Mutating a two-helix minibinder against a DUF1854 protein

The target is a DUF1854 domain-containing protein from Bdellovibrionales, and the sequence used may cover only one domain of it.

Target sequence: MRETLKLKWNEQRSEMFLIQGENTEVAVKLHPCFPWRYPSSHLSVRNHEGEELGYIKDMDELSEDSQNAVKRSLAEALFNFEILDVLKVEEDFELRNWLVVTSQGERTFQTKLTDWPRRLPSGSYVIRDVHGDLFVIRNAESLSKSSLKKMKAFMDN

Starting binder: SDEELIAEFRKEFKPKWDELERLYESGGLSDEELRRLAFSLEDEFYERKEEVIARIVERRARQ

Every structure and effect described here was computed, and none has been checked by experiment.

The first round tried W17F, in the binder's first helix, and the predicted stability of the complex was essentially unchanged. The tryptophan had lain against the target's F34, P35 and W36 and donated a hydrogen bond to the backbone of its C33. Phenylalanine, which has no ring nitrogen, gave up that bond and the F34 contact but kept P35 and W36. The binder's F9 and K14 also gained contact with target W36, which may have offset the loss. The starting design remained the incumbent.

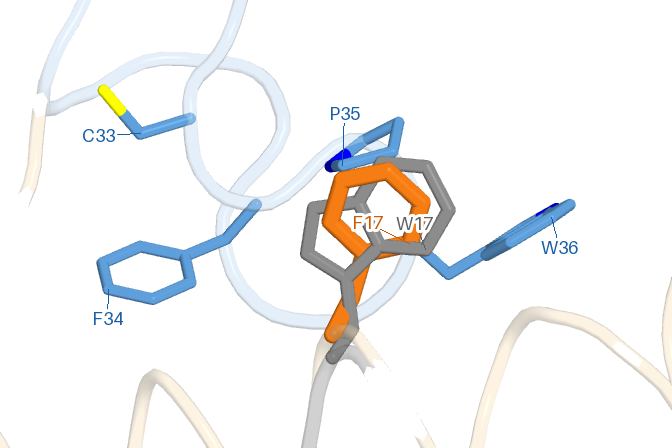
W17F beside target C33, F34, P35 and W36, with the old side chain in gray, the new one in orange and the target's residues in blue. The close-ups each come from a single predicted structure, whose polar contacts are dashed; the text counts only contacts that most of the models share.

Next came F39E, in the second helix, which was predicted to destabilize the complex. The phenylalanine had rested on the target's S44 and R46. Glutamate might seem a natural partner for an arginine, but it only touched R46, formed no salt bridge and lost S44. The broad face of a ring probably suits this spot better than a negative charge does. The mutation was dropped.

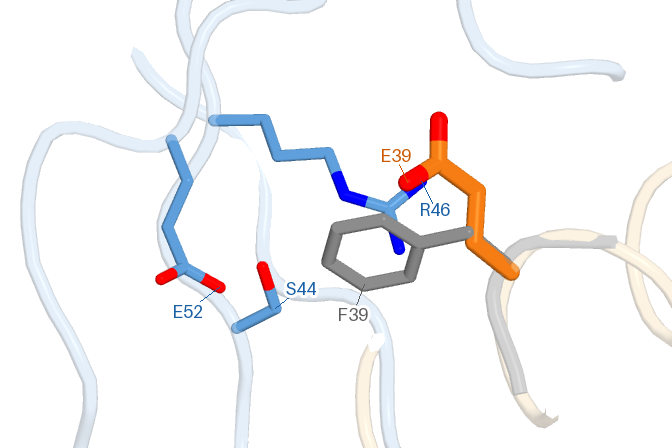
F39E with target S44, R46 and E52.

In round three, L34F was predicted to destabilize the complex severely. The binder's L34, in the second helix, had nestled against the target's C33 and F34. With phenylalanine there, the binder could not be placed reliably, so there were no new contacts to interpret. One possibility is that the site depends on the shape of leucine and cannot accommodate a rigid ring.

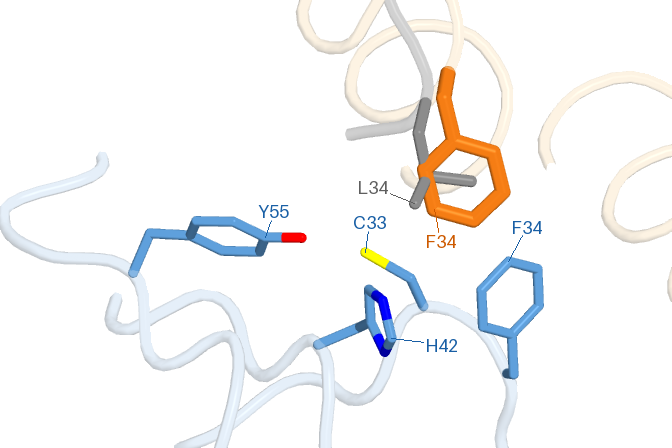
L34F laid onto the earlier design's pose, with target C33, F34, H42 and Y55.

L20W, in round four, also brought a large predicted destabilization. The binder's L20 had met the same target F34 from the first helix, and again the variant had no trustworthy binding arrangement. Tryptophan is much bulkier than leucine, so crowding is a plausible cause, though an unconfirmed one. Neither leucine replacement was kept.

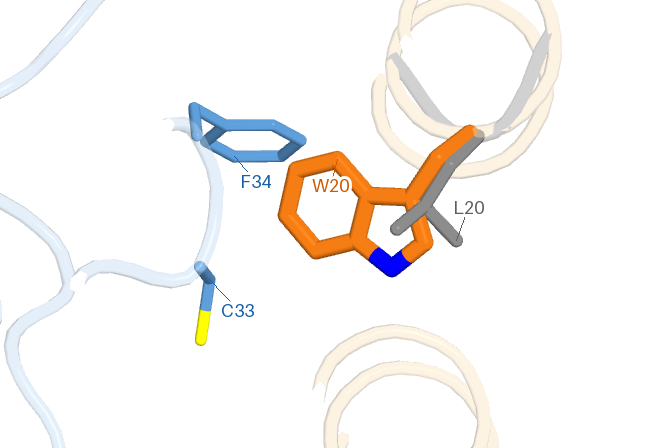
L20W laid onto the earlier design's pose, with target C33 and F34.

Round five tested F39S, which was predicted to destabilize the complex sharply. Serine removed the ring that had covered the target's S44 and R46, and the binder's position became uncertain. Since the longer glutamate had done less harm, the result suggested that this position needs enough side chain to reach and cover the target's strand surface.

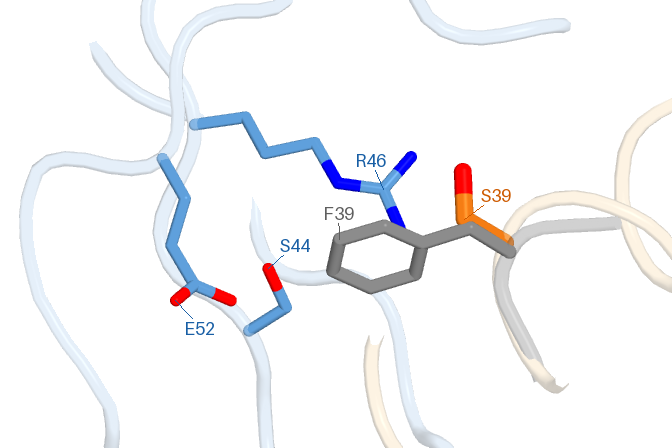
F39S with target S44, R46 and E52.

With E58A in round six, the predicted destabilization was again large. Near the end of the second helix, the glutamate had lain along the target's L120, P121 and S122, hydrogen bonding to both the backbone and the side chain of S122. Alanine can make neither bond and held no consistent contact with the target. The binder shifted, and its first helix lost the contacts of I6 and F9 with target F79 and of R10 with target W36. The bonds to S122 therefore seemed to anchor this end of the binder. The starting design was still the incumbent.

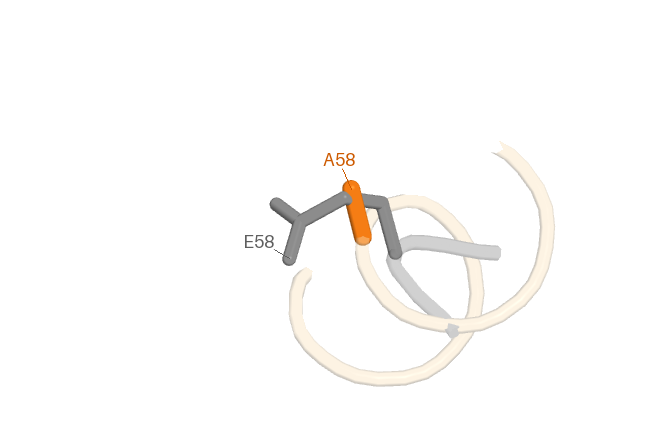
E58A with the old binder laid onto the new pose, where no target residue is close enough to be drawn.

Round seven introduced F39W, and this was predicted to stabilize the complex. Where phenylalanine had touched the target's S44 and R46, tryptophan kept R46 and reached H31 in place of S44. Elsewhere, the binder's D31 gained a hydrogen bond to target Y55, while its E42 lost a salt bridge to target R46. Tryptophan, phenylalanine, glutamate and serine now fell in order of size, which suggested that a large, flat side chain is favored here, perhaps because it can lie along the arginine. The F39W design became the incumbent.

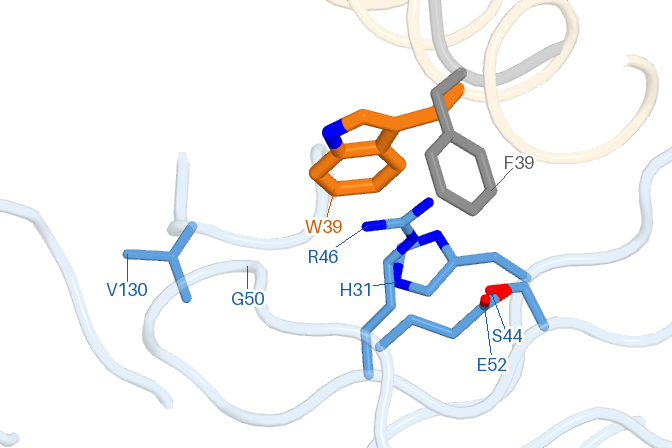
F39W with target H31, S44, R46, G50, E52 and V130.

On that background, round eight's E42N was predicted to destabilize the complex. The binder's E42, about one helical turn from W39, had leaned on the target's H31 and hydrogen bonded to it. Asparagine only grazed target H31 and P32, and the bond between binder D31 and target Y55 disappeared too. The shorter side chain probably could not reach the histidine well, although length and charge changed together. E42 stayed.

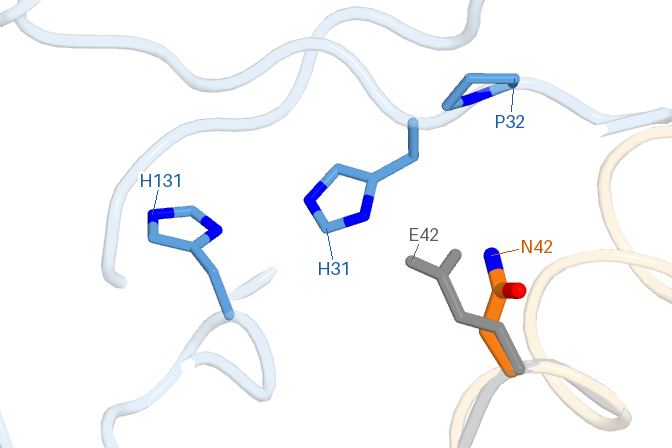
E42N with target H31, P32 and H131.

Round nine revisited W17F, now alongside W39, and predicted stability stayed about level with the incumbent's. Phenylalanine again kept the target's P35 and W36 and lost the hydrogen bond to its C33 backbone. The binder's F9, F13 and K14 gained contact with target W36, while its Y24, E25 and D31 lost interactions with target F34, Y38 and Y55, respectively. In both backgrounds, either ring seemed sufficient and the backbone bond dispensable. The incumbent kept W17.

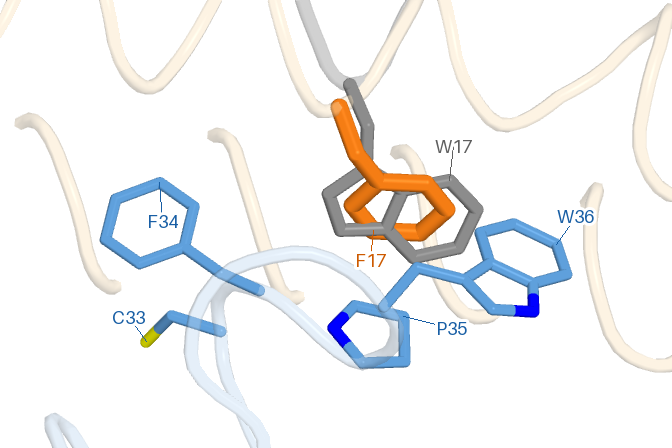
W17F with target C33, F34, P35 and W36.

In round ten, E50Q was predicted to destabilize the complex substantially. In the incumbent, this second-helix glutamate lay over the target's V126 and L134 and formed a salt bridge with its R128. Glutamine retained only L134, and more distant contacts went as well, including binder I6 with target F79 and binder R35 with target C33. Because glutamine is nearly the same size as glutamate, the missing charge was the likeliest cause, especially with target R118 also nearby. The mutation was discarded.

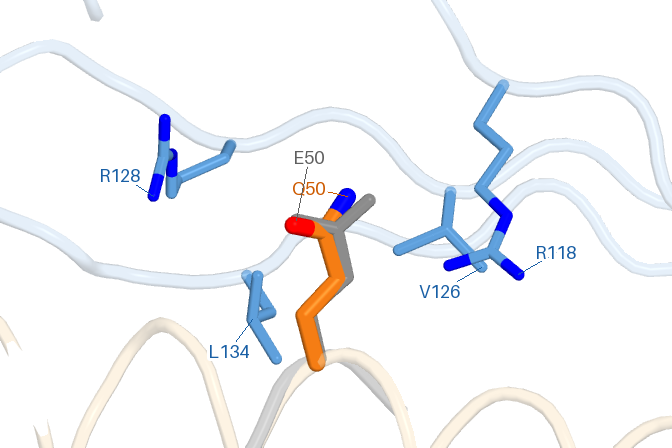
E50Q with target R118, V126, R128 and L134.

K14Q followed in round eleven and was predicted to stabilize the complex. The lysine, in the first helix, had only brushed the target's W36, whereas glutamine settled against it. The binder's F13 also gained contact with target W36, and its L20 with target F34. A neutral amide can lie against an aromatic ring, and removing a positive charge near the target's R37 may have helped as well. The design carrying K14Q/F39W became the incumbent.

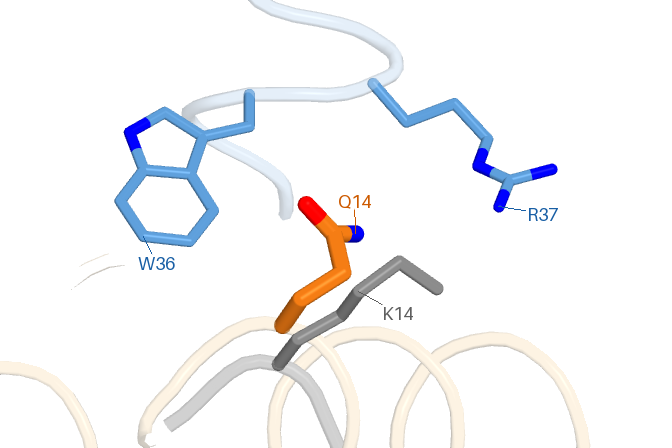
K14Q with target W36 and R37.

For E21I, in round twelve, the prediction was a destabilized complex. The binder's E21 had reached from the first helix to the target's F34, R37 and Y38, with a salt bridge to R37 and a hydrogen bond to Y38. Isoleucine still touched F34 and R37 but lost Y38 and both polar interactions, and binder Y24 lost its hydrogen bond to target K57. Those losses did not by themselves establish the cause, since a branched, nonpolar side chain might also sit awkwardly against this partly polar loop. E21 was retained.

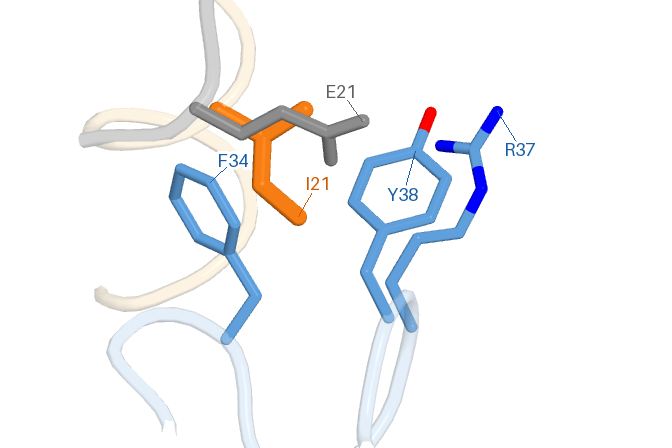
E21I with target F34, R37 and Y38.

Round thirteen tried E58D, with no appreciable change in the predicted stability of the complex. Though shorter than glutamate, aspartate still touched the target's L120 and P121 and still hydrogen bonded to the backbone and side chain of S122. Set beside the alanine result, this suggested that the bonding group matters more here than the length of the side chain carrying it. The incumbent kept E58.

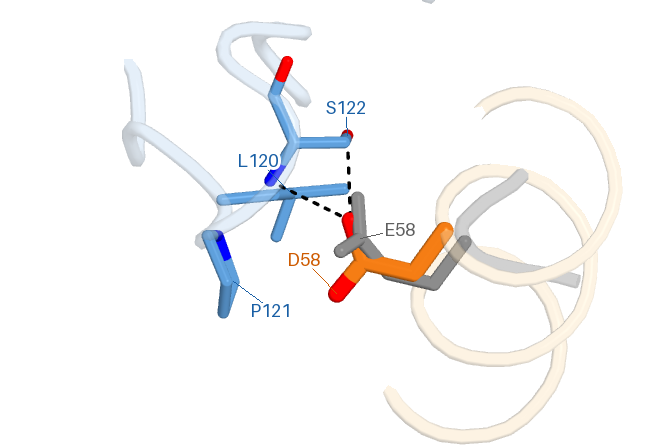
E58D with target L120, P121 and S122.

Q14G, in round fourteen, was predicted to destabilize the complex. Glycine has no side chain, so the contact that glutamine had made with the target's W36 dwindled to almost nothing. Glycine also tends to loosen a helix, which may have added to the cost. Shedding lysine's charge was evidently not the whole story at this position, since glutamine's contact with the ring seemed to count too. Q14 stayed.

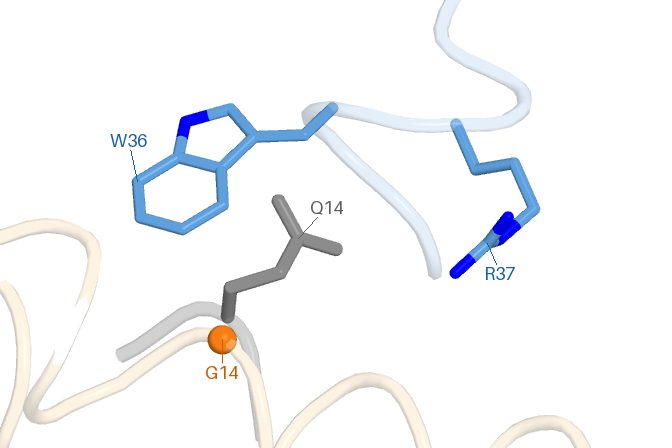
Q14G with target W36 and R37.

Round fifteen tested L34I, which was predicted to destabilize the complex. In the incumbent, the leucine touched the target's C33, F34 and H42, but isoleucine reached only F34. The binder's W17 gained a hydrogen bond to the target's C33 backbone and its W39 met target E52, while its F13 lost target W36 and its E21 lost target Y38. Isoleucine matches leucine in size but branches closer to the backbone. Together with the phenylalanine result, this pointed to a site that is selective for shape, and L34 was kept.

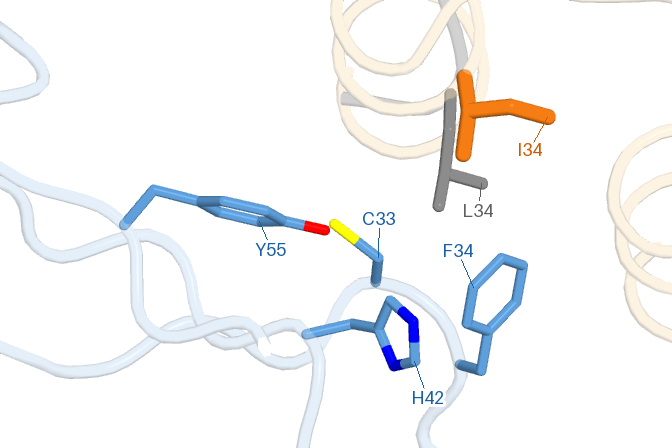
L34I with target C33, F34, H42 and Y55.

In round sixteen, E21A left the predicted stability of the complex about where it was. Alanine still touched the target's F34 and R37 but gave up glutamate's salt bridge to R37 and hydrogen bond to Y38. As with isoleucine, binder Y24 lost its bond to target K57. This time, however, the binder's E25, one turn along the helix, formed its own salt bridge to target R37 and contacted Y38. That apparent compensation was not seen with isoleucine and may explain the difference between them. The incumbent was unchanged.

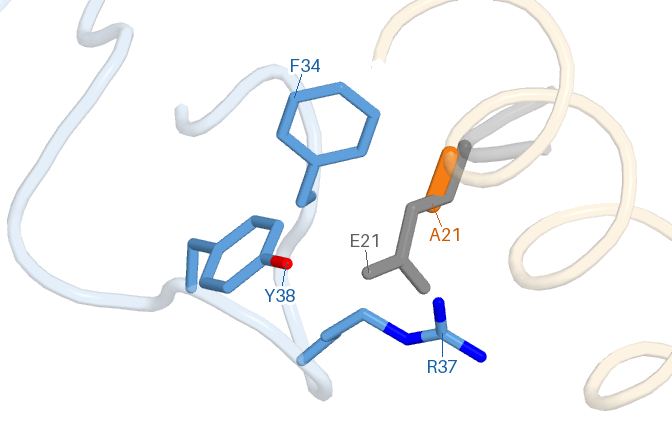
E21A with target F34, R37 and Y38.

The best design overall was K14Q/F39W, which had a confidently modelled interface and was predicted to form a more stable complex than the starting binder.

Final binder: SDEELIAEFRKEFQPKWDELERLYESGGLSDEELRRLAWSLEDEFYERKEEVIARIVERRARQ

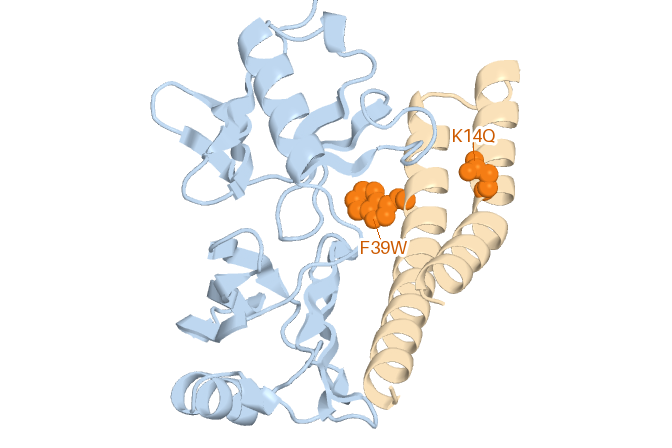
The whole final complex, with the target in pale blue, the binder in pale orange and the side chains that differ from the start as orange spheres.

For this target, the predictions favor a binder that combines close packing on the loop from C33 to Y38 with well-placed acidic groups along its second helix. Against that loop, they favor leucine at binder positions 20 and 34, an aromatic ring at 17, whether tryptophan or phenylalanine, and glutamine at 14 to meet target W36. Position 21 tolerated alanine as well as glutamate, possibly because binder E25 could take over. Binder I6, F9, K49, V52 and I53 also gathered around target F79 in the final model, though none was tested by mutation.

Along the second helix, the predictions favor a large aromatic at binder position 39 over target R46, with tryptophan the best of those tried. They also favor glutamate at 42 to reach target H31, a negative charge at 50 for target R118 and R128, and either glutamate or aspartate at 58 to hydrogen bond with target S122. They weigh against replacing either leucine with the larger rings tried, isoleucine at 21 or 34, glycine at 14, serine or glutamate at 39, and the neutral replacements tried for the acids at 42, 50 and 58.